The target is dTTP/UTP pyrophosphatase from Gammaproteobacteria.

Target sequence: MTNALVLASASPRRLELLTQIGINAIVQPADIDESPRSGESGKALVKRLARSKCESVESEMPVLAADTVVVRGSRVYGKPMNQAHGVDMLLSLSRAEHTVITSVCVKSEEHIHVSTVESNVTFTHIDEHTANRYWNTGEPLGKAGSYAIQGLGAVFVERLKGSYSNVVGLPLFETAQLLSKVGLDCFAEKSCE

Starting minibinder sequence: SERENVRRYMRRYLREVARILRRQGADSLEEYAEAIEEDIPEEYRDEFREIRDEVLEEFARRQ

Structure prediction before any mutation:
Amino acid sequence: MTNALVLASASPRRLELLTQIGINAIVQPADIDESPRSGESGKALVKRLARSKCESVESEMPVLAADTVVVRGSRVYGKPMNQAHGVDMLLSLSRAEHTVITSVCVKSEEHIHVSTVESNVTFTHIDEHTANRYWNTGEPLGKAGSYAIQGLGAVFVERLKGSYSNVVGLPLFETAQLLSKVGLDCFAEKSCE
Amino acid sequence: SERENVRRYMRRYLREVARILRRQGADSLEEYAEAIEEDIPEEYRDEFREIRDEVLEEFARRQ
């Protein structure tokens, strides 16, 4: 009866985004192997991980999972492993366009639904000094591509083509459509608070 | 210092998560914080654990 689901993700941004559209998320982070497979494209990776996370959590309530990756050319940008790695990611994305891909999986007891969304982000020039200063704010920790568009990382974004919420980590337009298929209505009481 | 800025960010971040979870009636922040820790680079994990414990204690006291 309530707009409740299990969120199989530890992402605070996804929790905030679901809250924004009136969904009461009970967080149960998935415990799966997130390692890429040999030769796996970024798109294939996020589709597989979103589904695997969703399937790994059992509940009588709907389960939502998602996975996000940043891609430029053949390079797949995950979460930075250390400062040098995170700075290198930023420098390699400098003055270029990259794609943010998020896959969302929503399941009920009998059905599973998946949507994969791509958005293009163009960065301004980022030199090494600026990248290190940004790293030292702490914001890049745990973020695919070493940046967050909803925070200080916004100052690097010259242009966005696509879905802002997709770049944040959960494409709300597509998510609402998937949620409707499992009986959740984003316009229910308290959805605007 | 640079480490102090990172600590300040982690504290704000976890406190914001705690606020959201409390509004949704959660009894504990612990499982969420443990999952976030897996995404924290190893060189910052000691700092993260200290901040986590601080915020978990605050969360428990505020109920």

All structures and outcomes below come from a structural model, so they are predictions that have not been verified by experiment.

## Mutant 1: position 9

The substitution is Y to L at position 9, in the binder's first helix. It ranks far worse than the starting design. Y9 lies against target G138 and E139 and hydrogen-bonds to K143. Leucine, shorter and lacking a hydroxyl, reaches only T137 and G138, and binder E2 and V6 also lose interactions with target N136. Tyrosine's reach and polar tip probably help anchor this part of the helix.

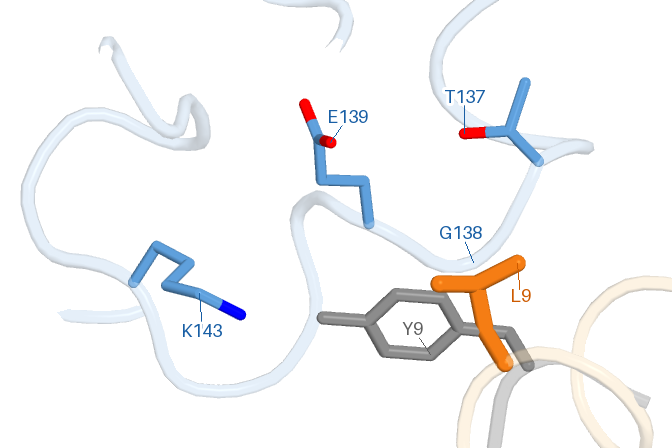
Y to L at position 9 near target T137, G138, E139 and K143, with the old side chain gray, the new one orange and target residues blue. In every panel, a dashed line is a polar contact in that particular model; the text counts only contacts that most of the models share.

## Mutant 2: positions 2, 9, 13 and 16

The first helix takes E to V at position 2, Y to T at 9, Y to D at 13 and E to L at 16. The combination is predicted to be highly damaging. V2 cannot hydrogen-bond to target N136, T9 no longer reaches K143, and D13 leaves P12. L16 removes a like-charge pairing with the target's own E16, but any benefit is hidden among the losses.

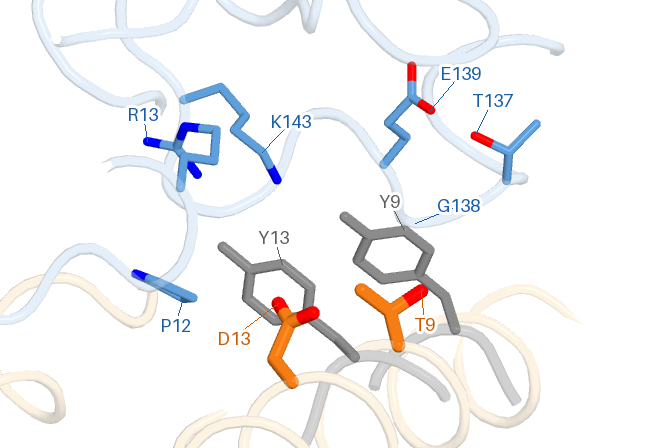
Y to T at position 9 and Y to D at 13, with target P12, R13, T137, G138, E139 and K143.

## Mutant 3: position 6

Changing V to A at position 6, in the first helix, is predicted to weaken binding. Valine rests on target N136 and G138, whereas alanine only grazes that region. A lone methyl group seems too small to fill the space.

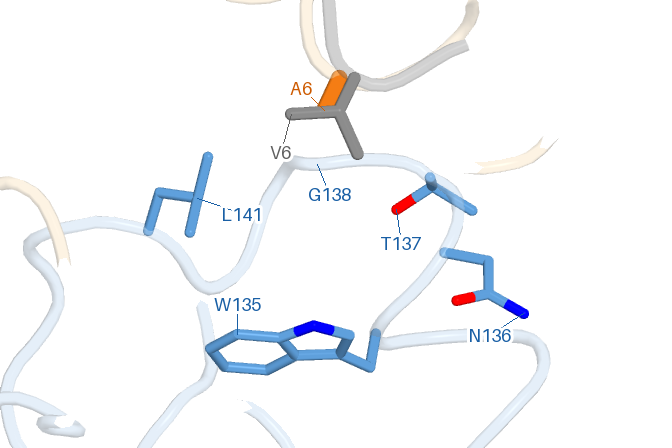
V to A at position 6, beside target W135 through G138 and L141.

## Mutant 4: positions 2 and 35

This mutant pairs E to K at position 2 with A to G at position 35, in the second helix. It ranks worse. K2 trades the hydrogen bond to target N136 for one to Q83. G35 gives up alanine's contact with target P29, and glycine also tends to destabilize helices. Either substitution could be responsible.

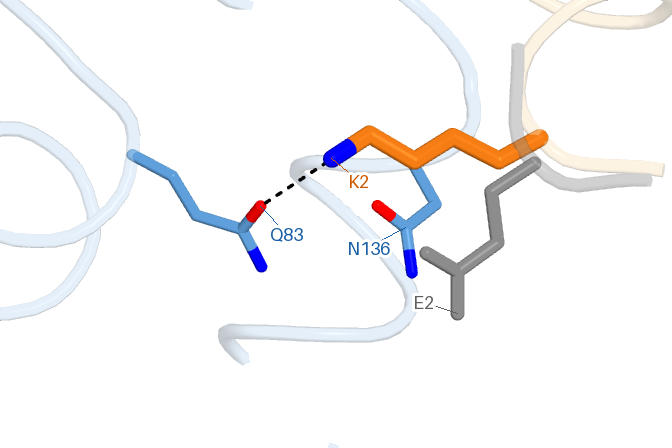
E to K at position 2, with target Q83 and N136.

## Mutant 5: positions 2, 9, 39 and 40

The substitutions are E to I at position 2, Y to M at 9, D to T at 39 and I to V at 40, the last two where the second helix runs into a loop. By the model, this mutant is much less likely to bind. I2 and M9 lose the hydrogen bonds to target N136 and K143, and neutral T39 loses the salt bridge to K79. V40 drops a faint contact with L141, and binder Y44 loses its hydrogen bond to target W135. Polar links thus disappear in several places at once.

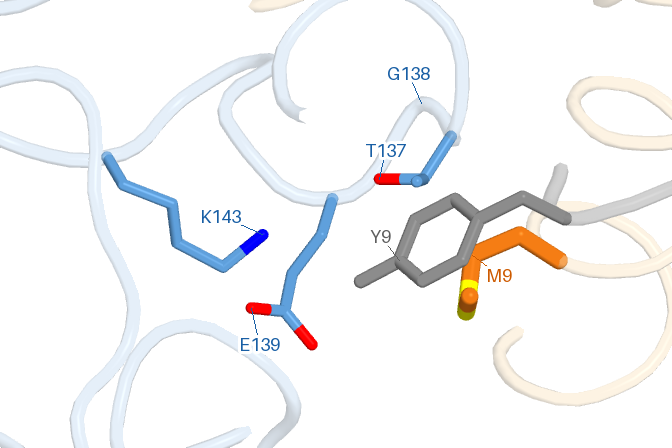
Y to M at position 9, with target T137, G138, E139 and K143.

## Mutant 6: positions 35 and 39

In the second helix, A to V at position 35 comes with D to E at 39. The pair ranks worse. V35 keeps target P29 and adds A10, but E39 touches K79 without forming the salt bridge. Keeping a charge does not guarantee keeping its geometry. The longer acid may explain the decline, as may valine's poor fit to helices.

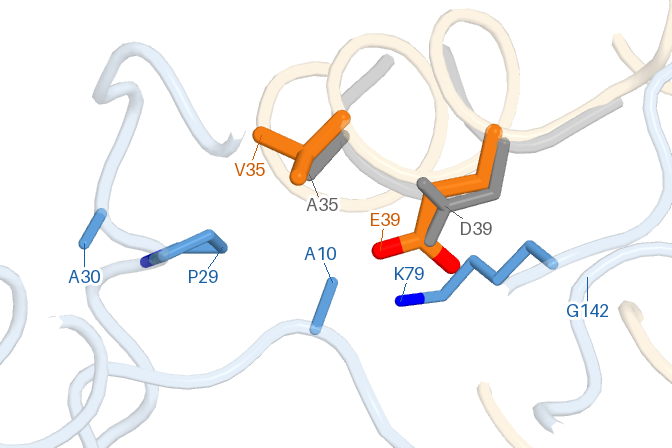
A to V at position 35 and D to E at 39, with target A10, P29, A30, K79 and G142.

## Mutant 7: positions 10, 16, 35 and 39

Here the binder receives M to I at position 10, E to Q at 16, A to P at 35 and D to Q at 39. It ranks far worse. The model cannot place it reliably on the target, so there are no new contacts to interpret. Proline may disrupt the second helix, and Q39 lacks the charge that paired with target K79, but neither is tested alone.

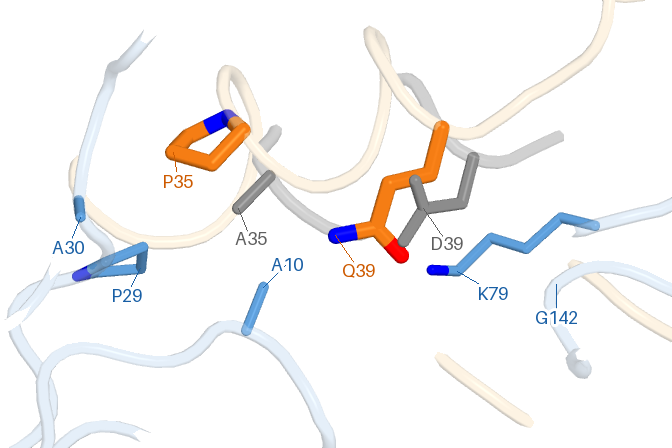
A to P at position 35 and D to Q at 39, with target A10, P29, A30, K79 and G142.

## Mutant 8: positions 6 and 35

V to I at position 6 is combined with A to W at position 35. Together they are predicted to strengthen binding. I6 stays on target N136, though it loses G138. Where alanine touched only target P29, tryptophan spreads across A10, V27 and P29. Covering this nonpolar patch is a plausible source of the gain, although I6 may contribute. Both substitutions are carried forward, making this the working design against which new mutants are compared.

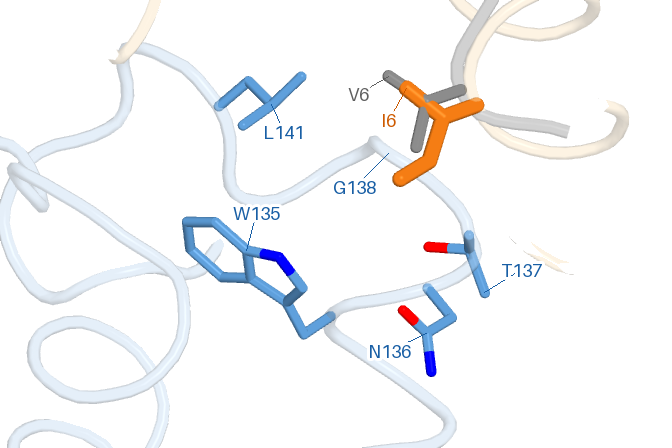
V to I at position 6, beside target W135 through G138 and L141.

## Mutant 9: position 2

On its own, E to I at position 2 ranks worse than the working design. Isoleucine still touches target N136 but cannot hydrogen-bond to its amide. This suggests that the start of the first helix needs a polar partner for N136, beyond simple contact.

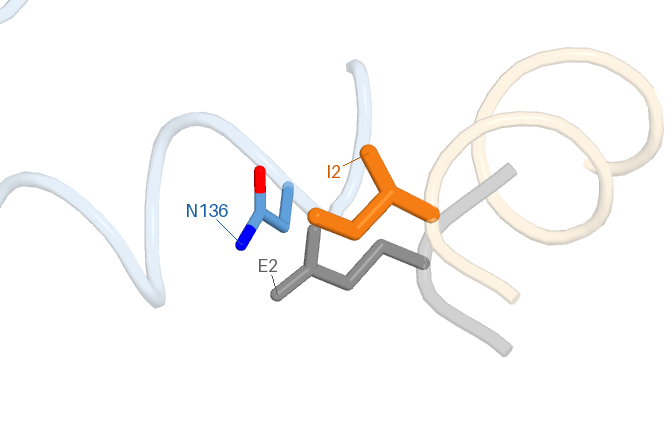
E to I at position 2, next to target N136.

## Mutant 10: positions 6 and 40

I to L at position 6 and I to V at position 40 are together predicted to weaken binding greatly. L6 contacts target N136 as isoleucine did, and V40, in the loop, loses only a glancing contact with L141. These small differences do not explain so large a drop.

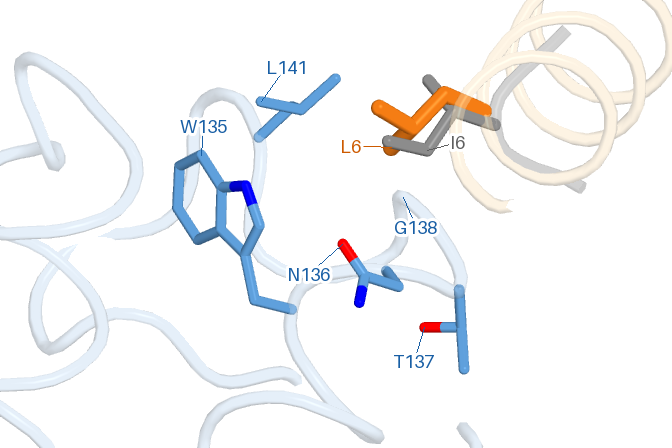
I to L at position 6, beside target W135 through G138 and L141.

## Mutant 11: positions 21, 23, 35 and 44

The substitutions are L to I at position 21 and R to S at 23 in the first helix, W to L at 35, and Y to L at 44 in the loop. The set is predicted to be tolerated, ranking about level with the working design, which stays unchanged. Positions 21 and 23 make little contact before or after. L35 retains target A10 and P29 but loses V27, while L44 retains L141 but loses W135 and its hydrogen bond. Leucine may preserve enough nonpolar contact at both sites, though gains and losses could be cancelling.

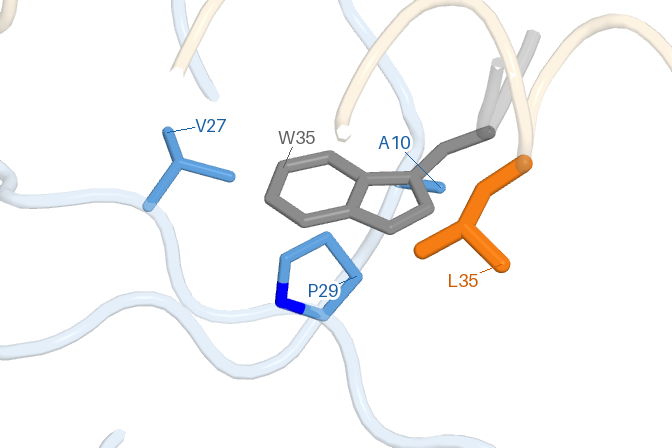
W to L at position 35, with target A10, V27 and P29.

## Mutant 12: positions 2, 17, 23 and 43

This mutant has E to R at position 2, V to A at 17, R to D at 23 and, in the loop, E to R at 43. It ranks far worse. R2 makes no hydrogen bond to target N136, and A17 no longer reaches P12. Position 23 remains clear of the target, and R43 loses light contacts with N82 and Q83. The losses at 2 and 17 are the likeliest causes.

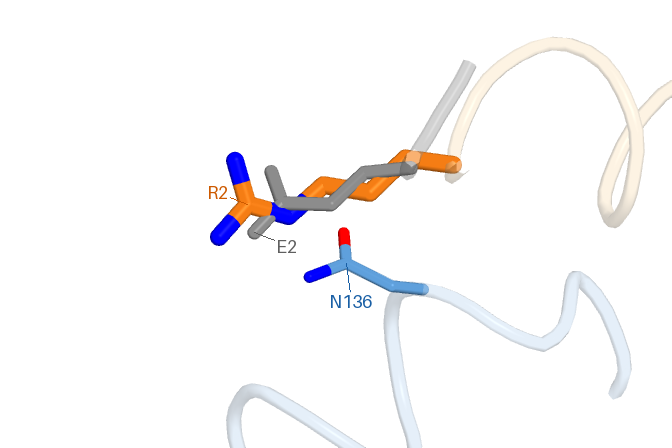
E to R at position 2, next to target N136.

## Mutant 13: positions 41 and 43

The loop takes P to F at position 41 and E to L at 43. The model rates this mutant less likely to bind. F41 keeps target L141 but loses M81, while L43 settles against M81, N82 and W135. Farther away, binder E2 and Y32 lose hydrogen bonds to target N136 and the S11 backbone. Replacing the rigid proline may reshape the loop, so that local gains come at a cost elsewhere.

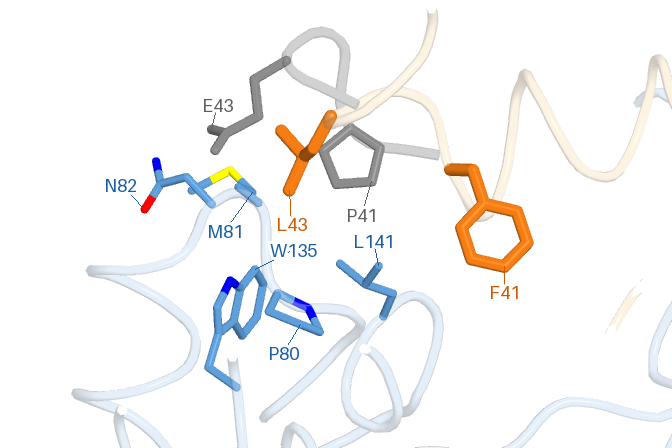
P to F at position 41 and E to L at 43, with the old binder overlaid on the new pose, near target P80, M81, N82, W135 and L141.

## Mutant 14: position 35

W to G at position 35 is predicted to be damaging. Tryptophan's coverage of target A10, V27 and P29 shrinks to a faint touch on A10. This single substitution supports the value of a substantial side chain here, although glycine may also loosen the helix.

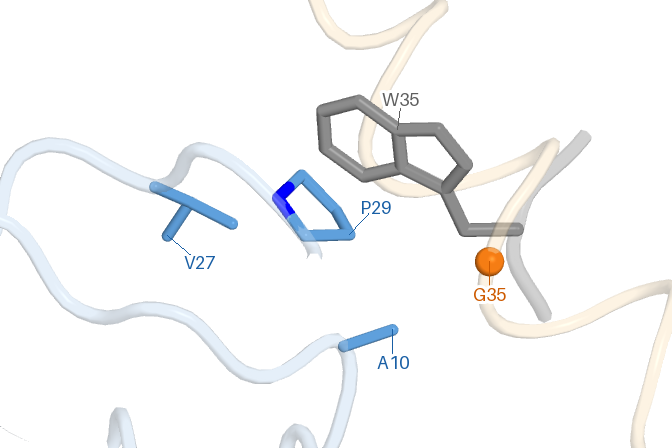
W to G at position 35, with target A10, V27 and P29.

## Mutant 15: position 10

With M to G at position 10, in the first helix, the binder ranks far worse. Methionine only brushes target L141, yet without it binder E2 leaves target N136 and binder Y32 leaves P12. M10 probably supports the binder's own fold, holding other residues in place for the interface.

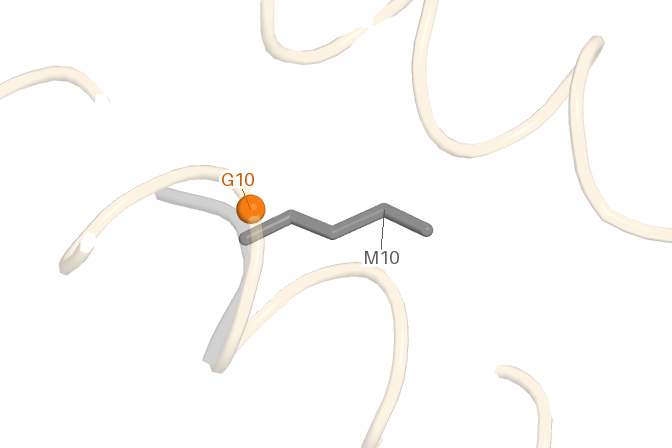
M to G at position 10, with the old binder overlaid on the new pose and no target residue near enough to draw.

## Mutant 16: position 32

Y to L at position 32, in the second helix, is predicted to be advantageous. Tyrosine contacts target A10, P12, L15 and V27 and hydrogen-bonds to the backbone of A10 and S11. Leucine keeps only the side-chain contact with A10, while binder W35 gains target D31. The contacts do not readily explain the improvement, though a smaller side chain might let the helix sit more comfortably. L32 joins the working design.

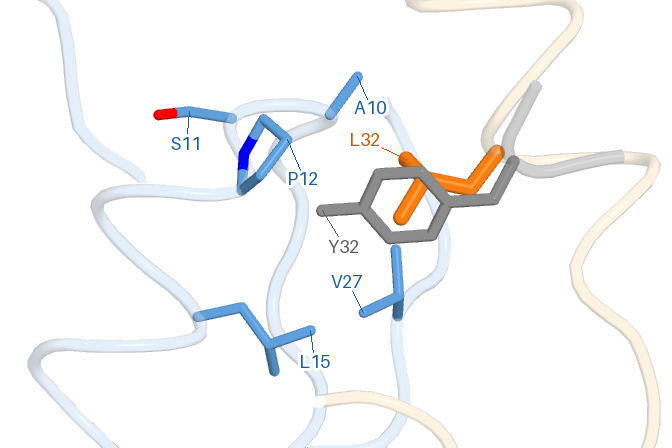
Y to L at position 32, with target A10, S11, P12, L15 and V27.

## Mutant 17: positions 2, 13, 20 and 24

The first helix receives E to Q at position 2, Y to E at 13, I to L at 20 and Q to H at 24. This mutant ranks better. Q2, whose amide can both donate and accept hydrogen bonds, keeps the bond to target N136 and adds one to Q83. L20 extends its contact from target L15 and E16 to T19. H24 keeps the hydrogen bonds to T19 and the A25 backbone, loses that to the I23 backbone, and lies against more of this surface. E13 gives up target P12, so that tyrosine contact appears dispensable here. No substitution can be credited alone, and all four enter the working design.

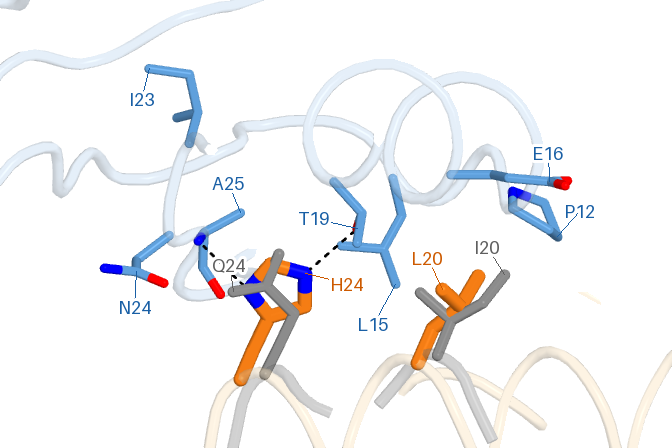
I to L at position 20 and Q to H at 24, with target P12, L15, E16, T19, I23, N24 and A25.

## Mutant 18: positions 31 and 56

E to I at position 31, in the second helix, accompanies L to Y at position 56, in the third. The model predicts much weaker binding. I31 exchanges a slight contact with target P29 for contact with V27, while binder L32 loses V27, W35 loses A30 and E43 loses N82. Position 56 stays off the target. I31 may displace its neighbors, or Y56 may disturb the fold. Neither is kept.

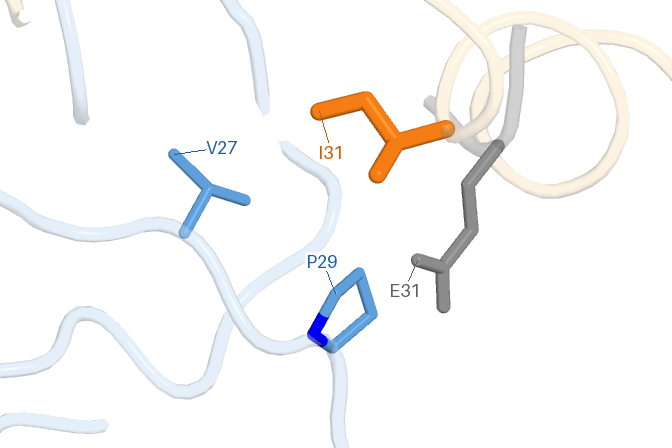
E to I at position 31, with target V27 and P29.

## What this target wants

The best design overall is mutant 17, which ranks far better than the start and has a confidently predicted interface.

Final sequence: SQRENIRRYMRRELREVARLLRRHGADSLEELAEWIEEDIPEEYRDEFREIRDEVLEEFARRQ

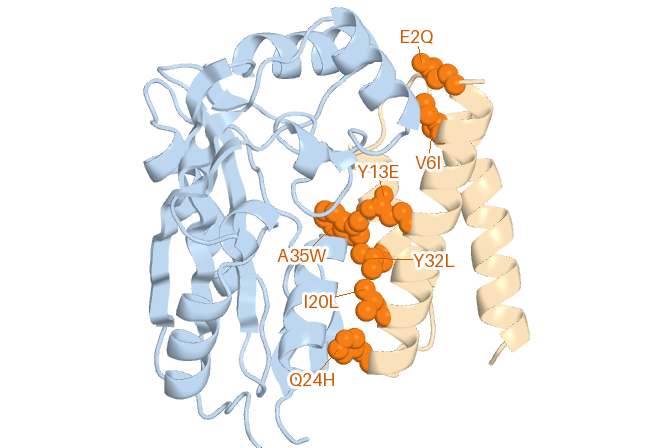
The whole final complex, with the target pale blue, the binder pale orange and side chains that differ from the start as orange spheres.

Along the binder's first helix, the predictions favor a side chain at position 2 that hydrogen-bonds to target N136, such as glutamine or glutamate, a branched valine or isoleucine at 6, and tyrosine at 9 to reach target K143. Nonpolar V17, L20 and L21 cover the target's P12 and L15 region, and a polar residue at 24 bonds to T19 and the A25 backbone.

In the second helix, they favor leucine over tyrosine at 32 and a large nonpolar residue at 35, over target A10 and P29. Aspartate at 39 supplies the salt bridge to target K79. In the loop, binder P41 and Y44 cover target L141, though leucine at 44 is tolerated in one combination.

The predictions argue against glycine at 10 or 35, alanine at 6, isoleucine at 2 and replacing Y9. Substitutions at 39, 40 and 41, and proline at 35, also fare poorly, but only in combinations, so those warnings are less certain. Added contact is not always favored, and residues that scarcely meet the target can still matter, probably by preserving the binder's shape.